# Side-chain swaps in a minibinder against a Bet v I/Major latex protein

The target is a Bet v I/Major latex protein domain-containing protein from the 50 kb inversion clade.

Target sequence: MIMGVVTQEYATPVAVPPTRLFKAMALDFHNLFPKIVEQIKSIEIIEGNGGPGTIKKLTLIEGDITEYKLHRVDEIDEARFVYNFSAIEGSDWGETLEKVSFESQLVEGSNGGSIRKVRVQFFTKGDTTISEKELKAWQAKVEGLVKIVERFLLANPDY

Starting binder: EKKDATREEIAERLGVPLGIINEVAPDPDATEAEIFLALFNYYNDHGDYDQAALAFKYFWELS

This is the structural model for those sequences.
Amino acid sequence: MIMGVVTQEYATPVAVPPTRLFKAMALDFHNLFPKIVEQIKSIEIIEGNGGPGTIKKLTLIEGDITEYKLHRVDEIDEARFVYNFSAIEGSDWGETLEKVSFESQLVEGSNGGSIRKVRVQFFTKGDTTISEKELKAWQAKVEGLVKIVERFLLANPDY
Amino acid sequence: EKKDATREEIAERLGVPLGIINEVAPDPDATEAEIFLALFNYYNDHGDYDQAALAFKYFWELS
């Protein structure tokens, strides 16, 4: 069995402080995202209490098709604004992926904002490769979600 | 077999002027997904959140 690893790293400035962003993106992820992201029908904690080892089931809707992902929390550290998780199953993966490891850390940015540092690792099966176009689409999806959260936080200062 | 919607078809689908599409996605070779992502950013920046959500939905479905 041959397994490959494809790595993507980037950093995204966000116009809200790390404490607010960490609440939305990590601590309250399962409650908030279904409310503000149309494509996410639900996020259910099916095992654990939010700490390492917690399993979350994301139900996604794309037109008439329902898909799911299972996320495992690998590390969550509020003091350092670290939230690491792995997508360990995807209903649409077939035999292409073993997992996708997602690491993030927030640091203070300019003017009271944040810089969101991201490292994503795609653990592939067999001879699967991931094109540059596919990597860019993954990043754009994630950055779009972050923009939706940013908008929500700016519009809801009491959140 | 399947091909990208034209800029004119996207304009009609979203109710957006073609000129806006050409402004936010000036690369004539931009894919349908890239155009919807550009429109998402445009609408989000202009506070048109219903249209932003619709554009992001189409982007998501294509990527």
């Amino acid at each position: 069995m041959i397994m490959g690893v494809v790595t993507q790293e980037y950093a995204t400035p966000v116009a809200v402080p790390p404490t607010r962003l960490f609440k939305a993106m990590a601590l309250d992820f399962h409650n908030l995202f279904p409310k503000i992201v149309e494509q996410i029908k639900s996020i259910e904690i099916i095992e654990g209490n939010g700490g390492p080892g917690t399993i979350k089931k994301l139900t996604l809707i794309e037109g008439d098709i329902t898909e799911y992902k299972l996320h495992r929390v690998d590390e969550i550290d509020e003091a350092r604004f670290v939230y690491n998780f792995s997508a360990i199953e995807g209903s649409d993966w077939g035999e292409t992926l073993e997992k996708v490891s997602f690491e993030s850390q927030l640091v203070e940015g300019s003017n009271g904002g944040s810089i969101r540092k991201v490292r994503v690792q795609f653990f592939t099966k067999g001879d699967t490769t991931i094109s540059e176009k596919e990597l860019k689409a993954w990043q754009a999806k994630v950055e779009g979600l972050v923009k939706i959260v940013e908008r929500f936080l700016l519009a809801n200062p009491d959140y | 077999e399947k091909k990208d919607a034209t800029r004119e078809e996207i304009a009609e689908r979203l109710g957006v002027p073609l000129g806006i599409i050409n402004e936010v996605a000036p690369d004539p070779d931009a894919t349908e997904a890239e155009i919807f992502l550009a429109l998402f950013n445009y609408y989000n920046d202009h506070g048109d959140y219903d249209q932003a959500a619709l554009a992001f939905k189409y982007f998501w479905e294509l990527s």

All structures and effects on binding described here come from computation rather than experiment.

1. The starting binder, our first template, receives Asn44Tyr/Phe56Ser. Asn44, on helix 3, rests against target Lys147, while Phe56, on helix 4, covers target Gly144, Leu145 and Ile148. The modelled interaction gets much weaker, and the binder cannot be placed reliably. Serine may leave that nonpolar patch uncovered, though the tyrosine could also contribute.

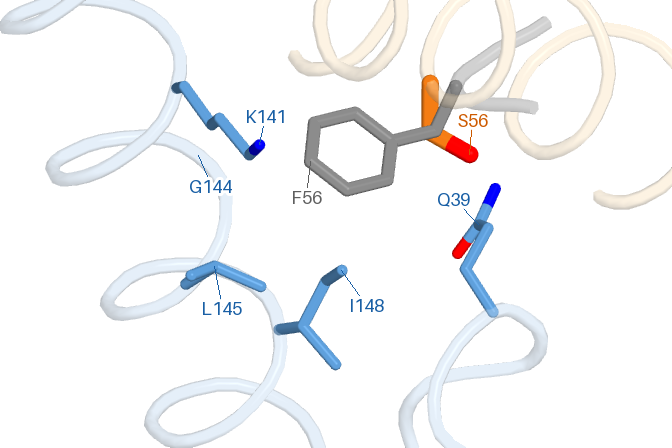
Phe56Ser, with the old side chain gray, the new one orange, and target Gln39, Lys141, Gly144, Leu145 and Ile148 blue. Only one of the repeated predictions is pictured each time, with dashes for its possible hydrogen bonds; the text goes by what most predictions agree on, which may be fewer bonds.

2. Leu37Asn/Asn44Asp changes two helix 3 residues that lie against target Ala140 and Lys147, respectively. The modelled interface improves, and this becomes the template. Asn37 only grazes target Ala140, and Asp44 target Lys147 and Arg151, but binder Asp45 gains a salt bridge to that lysine. Extra negative charge probably suits this basic patch.

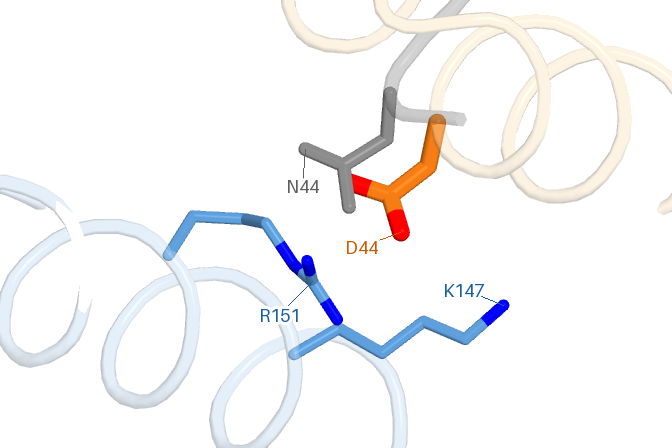
Asn44Asp beside target Lys147 and Arg151.

3. In Phe40Gln/Ala53Pro, the outgoing phenylalanine sits on target Gly144 and Lys147, and the alanine brushes target Glu38. The modelled interface deteriorates sharply. No dependable binding arrangement emerges, perhaps because ring packing is lost, because proline disrupts helix 4, or both.

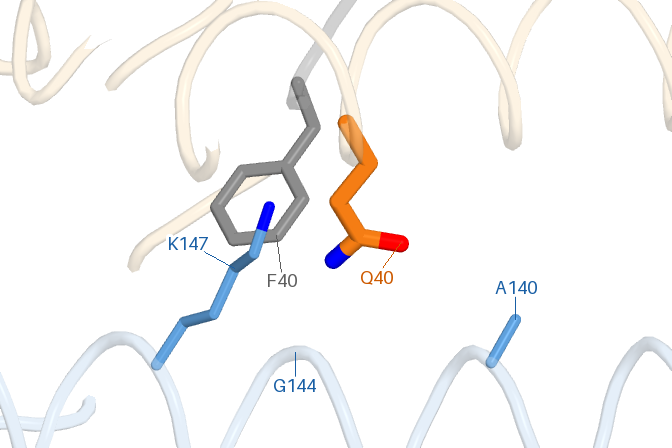
Phe40Gln, laid onto the template's pose, near target Ala140, Gly144 and Lys147.

4. Tyr49His/Phe59His replaces two helix 4 rings, the first against target Arg151, the second against target Ala140 and Lys141. The modelled interaction gets weaker. Both histidines keep those partners, but binder Trp60 loses its packing against target Glu62. Smaller, more polar rings may cover this surface less well.

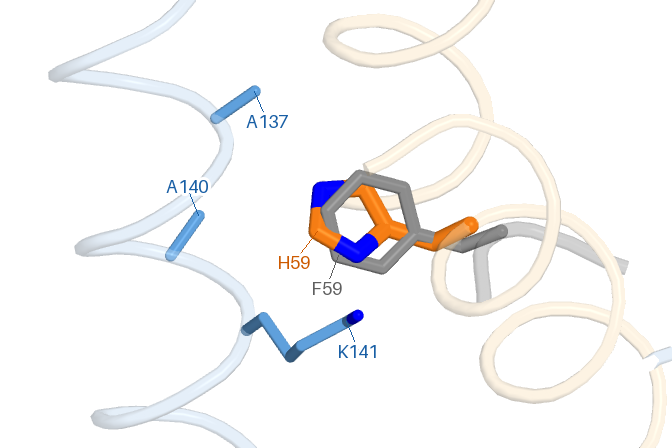
Phe59His with target Ala137, Ala140 and Lys141.

5. This step combines Asn37Thr/Asp45Glu/Phe56Gln/Glu61Asp. In order, the old residues meet the target at Ala140 (lightly), Lys147, the Gly144 patch and Gly63. The result is a far weaker modelled interaction, with no trustworthy placement. Polar glutamine over a nonpolar patch is a plausible cause, although no swap is tested alone.

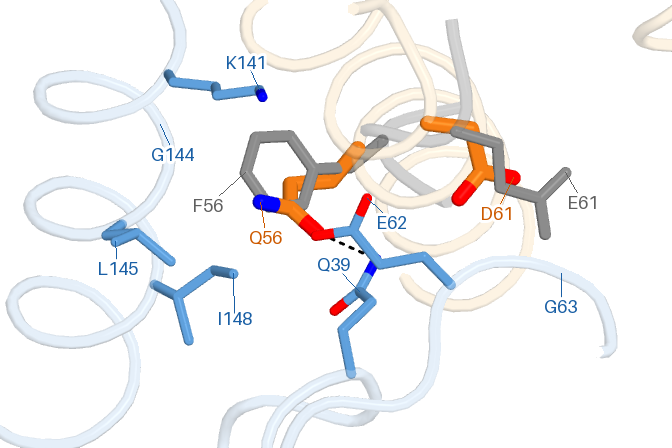
Phe56Gln/Glu61Asp with target Gly63, Gly144, Leu145 and Ile148.

6. Trp60Arg/Ser63Asn alters the binder's C-terminal end. Trp60 contacts target Gln39, Glu62, Lys141 and Leu145, hydrogen bonding to the glutamate, and Ser63 makes a backbone hydrogen bond with target Lys141. The modelled interface deteriorates greatly, leaving the binder's position uncertain. Arginine probably cannot replace the broad indole ring, though Asn63 may share responsibility.

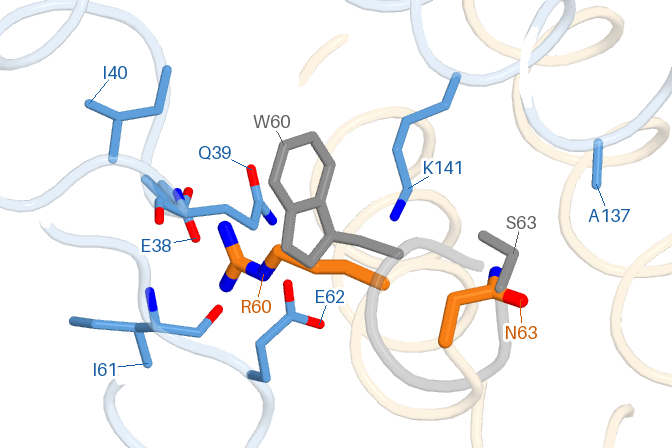
Trp60Arg/Ser63Asn, laid onto the template's pose, near target Gln39, Glu62 and Lys141.

7. Next comes Glu1Met/Asn37Leu/Lys57Ser/Ser63Asn. Glu1 has no stable partner, Asn37 and Lys57 skim target Ala140 and Gln39, and Ser63 bonds to target Lys141. The modelled interaction becomes much weaker. Leu37 settles on target Ala140, and Asn63 on target Ala137 and Lys141 without the hydrogen bond. Losing that bond, along with binder Glu34's salt bridge to target Lys133, may outweigh the added packing.

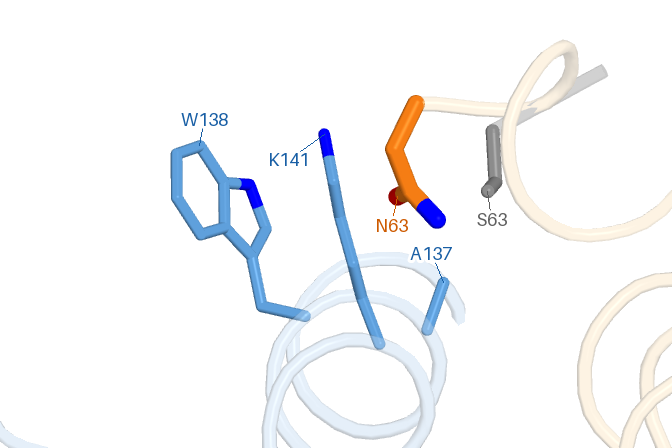
Ser63Asn beside target Ala137, Trp138 and Lys141.

8. Phe56Tyr/Lys57Tyr changes the ring on the target's Gly144 patch and its neighbour, which brushes target Gln39. A large deterioration of the modelled interface follows. Tyr56 keeps the patch, reaches target Gln39 and hydrogen bonds to the backbone of target Lys141, while Tyr57 makes only glancing contacts. These contacts do not explain the loss.

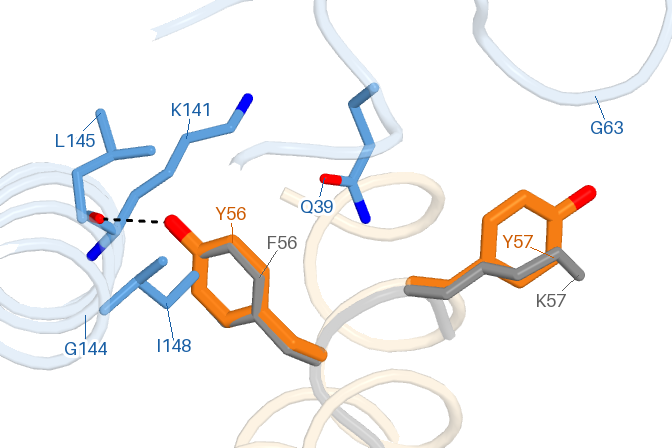
Phe56Tyr/Lys57Tyr with target Gln39, Gly63, Lys141 and Gly144.

9. With Asn41Val/Leu54Arg, the old asparagine hydrogen bonds to target Lys147, and the leucine has no lasting target contact. The modelled interaction is essentially unchanged, so the template stays. Val41 merely grazes the lysine and Arg54 finds no partner. Binder Asp44 now leans on that lysine, possibly compensating for the lost bond.

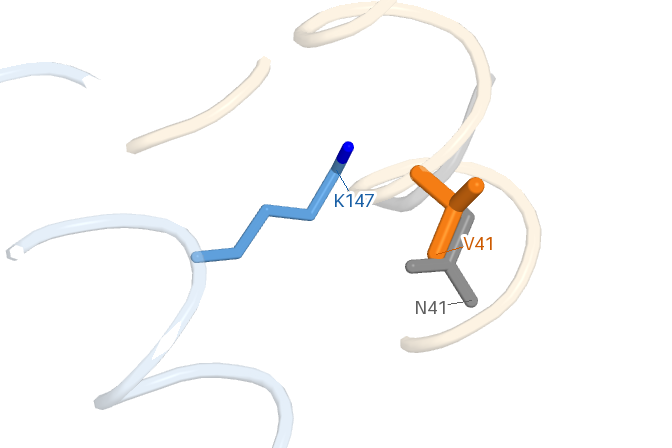
Asn41Val next to target Lys147.

10. Glu34Ser/Tyr49Ile/Ala53Lys/Phe56Val replaces residues that meet the target at Lys133, Arg151, Glu38 (faintly) and the Gly144 patch. The modelled interaction gets far weaker, and no reliable complex is predicted. Removing a salt bridge and two rings together may leave too little to hold the binder in place.

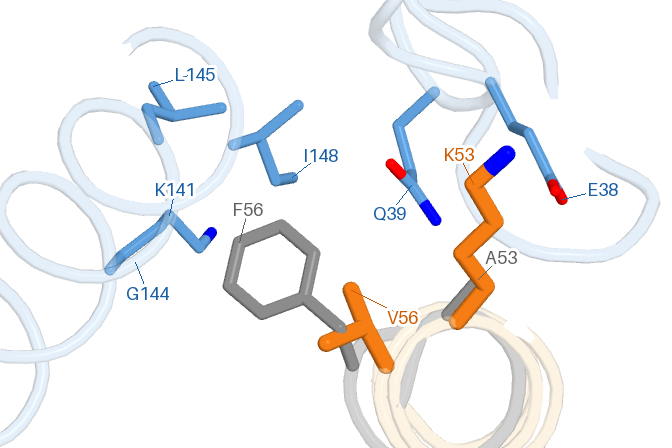
Phe56Val/Ala53Lys, laid onto the template's pose, near target Glu38, Gly144, Leu145 and Ile148.

11. Thr31Asp/Ala53Asp changes a loop threonine resting on target Lys133 and the alanine beside target Glu38. The modelled interaction gets stronger, and both swaps enter the template. Asp31 forms a salt bridge with target Lys133, Asp53 forms one with target Arg151, and binder Phe40 gains contact with target Ile148. These gains apparently outweigh repulsion between Asp53 and target Glu38.

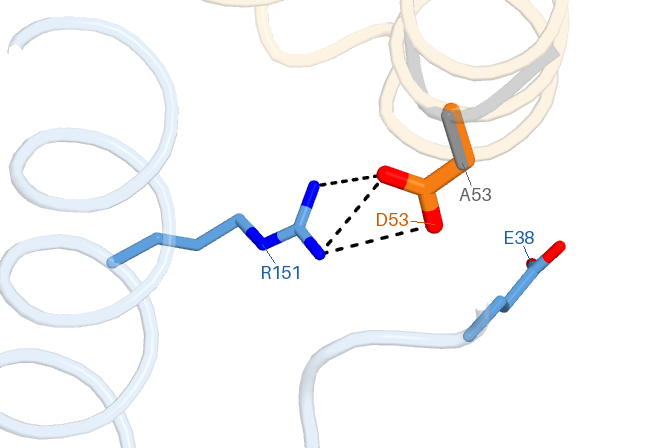
Ala53Asp with target Glu38 and Arg151.

12. Phe40Asn/Asp53Ser exchanges the ring on target Gly144, Lys147 and Ile148 and the acid paired with target Arg151. The modelled interface deteriorates. Asn40 has no steady partner, Ser53 touches the target only lightly, and binder Asp45 loses its bridge to target Lys147. Lost packing and lost charge pairing could both matter.

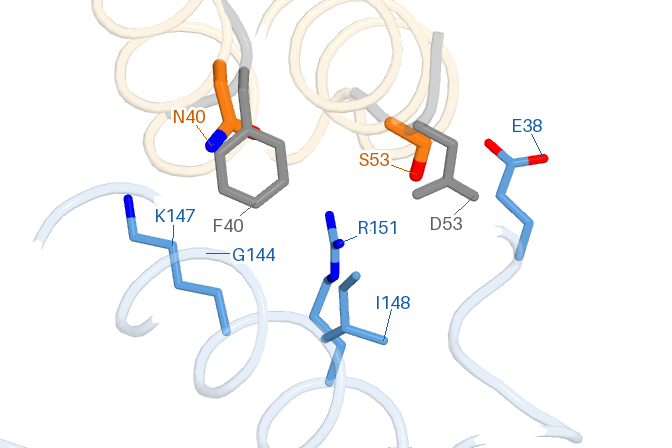
Phe40Asn/Asp53Ser with target Glu38, Gly144, Lys147, Ile148 and Arg151.

13. Asp31Thr/Asp44Asn restores two starting residues. Asp31 pairs with target Lys133, while Asp44 skims target Lys147 and Arg151. The modelled interaction holds about level, and the template is kept. Thr31 rests against target Lys133 and Asn44 hydrogen bonds to target Arg151, suggesting that neutral contacts can stand in for these charges.

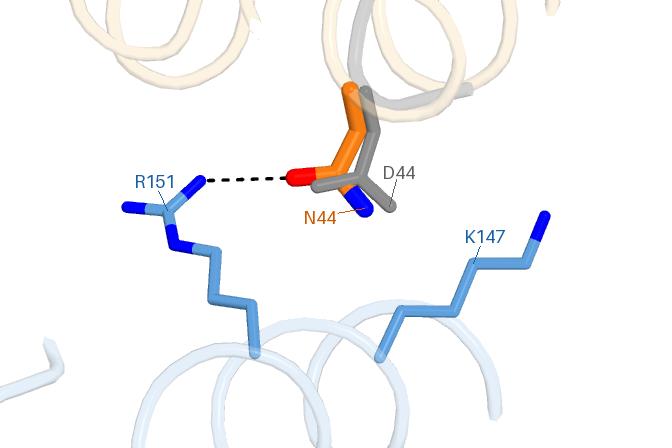
Asp44Asn beside target Lys147 and Arg151.

14. In Asp31Ala/Asp44Lys/Phe56Ser/Glu61Leu, the aspartates have the partners just described, Phe56 covers target Gln39 and the Gly144 patch, and Glu61 lies on target Gly63. The modelled interface deteriorates severely, with no credible docked position. Besides removing a ring, these swaps shift the binder toward positive charge, which probably suits the basic target helix poorly.

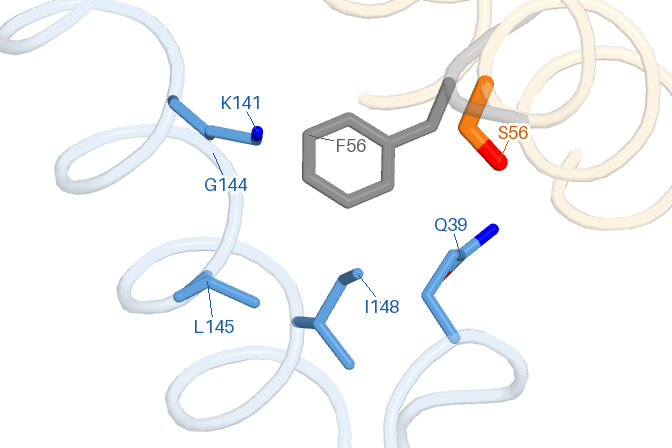
Phe56Ser, laid onto the template's pose, near target Gln39, Gly144, Leu145 and Ile148.

15. Asp45Glu/Tyr49Asp/Phe56Tyr/Lys57Arg changes residues that meet the target at Lys147, Arg151, the Gly144 patch and, lightly, Gln39. The modelled interface fares about the same, and the template stands. Glu45 loses the salt bridge, but Asp49 and Arg57 form new ones with target Arg151 and Glu38, perhaps balancing it. Tyr56 repeats its contacts from step 8, so tyrosine seems tolerable in some settings.

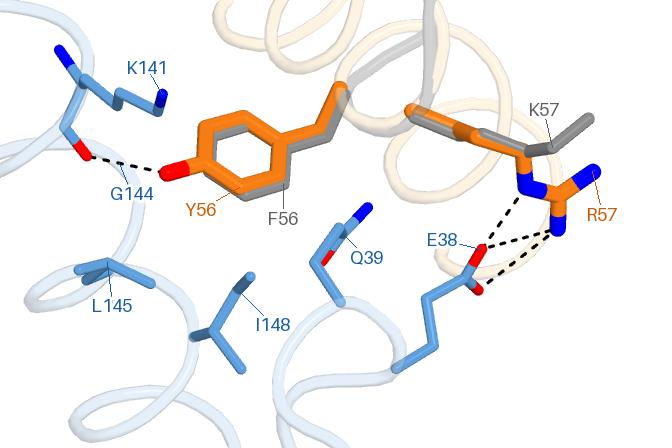
Phe56Tyr/Lys57Arg with target Glu38, Gln39, Lys141 and Gly144.

16. Asp31Asn/Phe59Leu replaces the acid paired with target Lys133 and the ring on target Ala140 and Lys141. Little changes in the modelled interaction, and neither swap is kept. Asn31 only grazes its lysine, Leu59 retains both partners, and the backbone hydrogen bond with target Lys141 passes from binder Ser63 to Trp60. A sizeable nonpolar side chain may suffice at position 59.

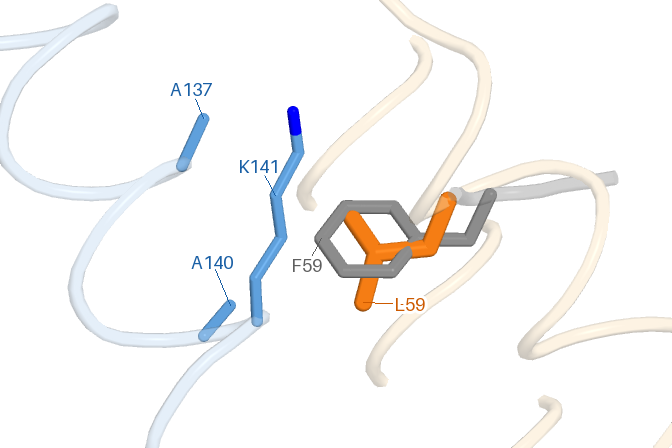
Phe59Leu near target Ala137, Ala140 and Lys141.

17. Asp31Glu/Phe40His/Phe56Ala/Phe59Val alters the same acid and three rings lining the target helix from Ala140 to Ile148. The modelled interaction gets weaker. Glu31 touches target Lys133 and Lys136, His40 loses target Ile148, Ala56 has no stable contact, and Val59 keeps its partners. Reduced packing is the likely cost. New contacts, including binder Asp4's bridge to target Lys133, may explain why this variant suffers less than others lacking a ring at 56.

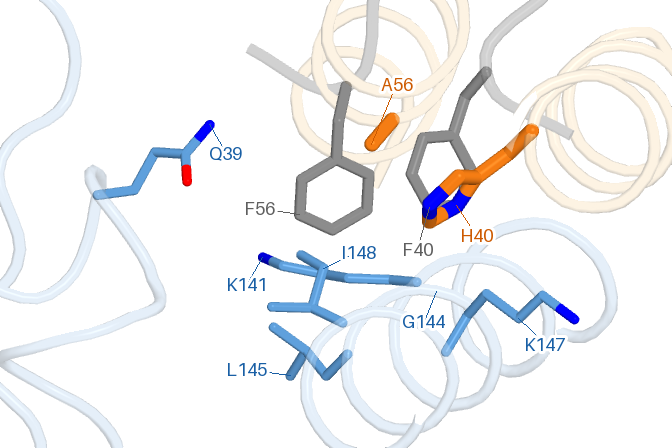
Phe40His/Phe56Ala with target Gly144, Leu145, Lys147 and Ile148.

18. Glu1Val/Asp31Thr/Glu32Ala/Asp44Asn removes four acids. Neither glutamate contacts the target steadily, Asp31 bridges to target Lys133, and Asp44 brushes target Lys147 and Arg151. The modelled interface improves, giving a new template. Thr31 and Asn44 make the same contacts as in step 13, where they changed little. That points to Glu1Val/Glu32Ala, yet neither new residue has a stable target partner, so the contacts leave the gain unexplained.

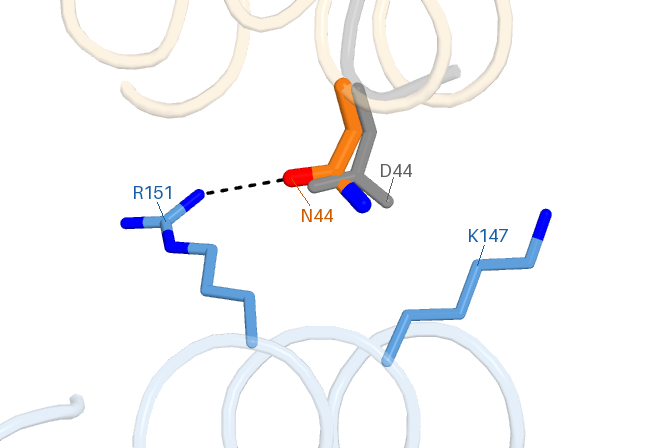
Asp44Asn with target Lys147 and Arg151.

The best design in the series comes from step 18, with a modelled interaction far stronger than that of the start. Its net changes are Glu1Val/Glu32Ala/Leu37Asn/Ala53Asp.

Final binder: VKKDATREEIAERLGVPLGIINEVAPDPDATAAEIFNALFNYYNDHGDYDQADLAFKYFWELS

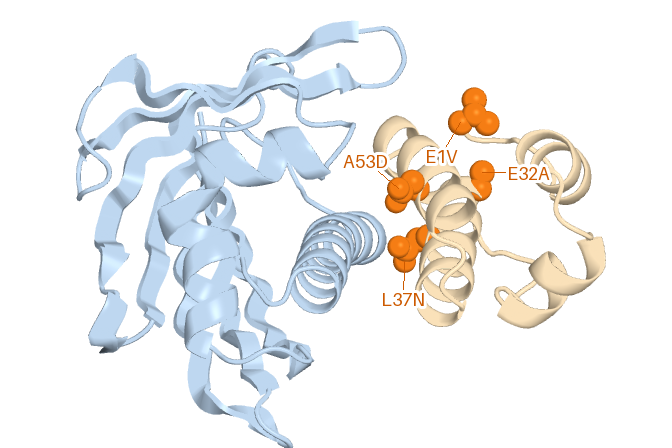
The final complex, with the target pale blue, the binder pale orange, and side chains that differ from the start as orange spheres.

The predictions favor a core of large nonpolar side chains. Binder Phe40 and Phe56 cover the target helix around Gly144, where the lack of a side chain probably leaves room for flat rings. Binder Trp60 spans target Gln39, Lys141 and Leu145, and position 59 covers target Ala140 and Lys141 with either phenylalanine or leucine. Tyrosine at 56 appears to depend on its setting.

Around that core, they favor acids or hydrogen-bonding groups facing the target's basic residues: binder Glu34 toward target Lys133, Asn41 toward target Lys147, and Asn44 and Asp53 toward target Arg151, which binder Tyr49 also contacts. More negative charge is not always better, since neutral residues serve at binder positions 31 and 44.

Because every step combines swaps, the warnings are inferences. The predictions argue against small or polar replacements for the rings at binder positions 40, 56 and 60, and for caution with asparagine at 63, proline within helix 4, and lysine at 44 or 53.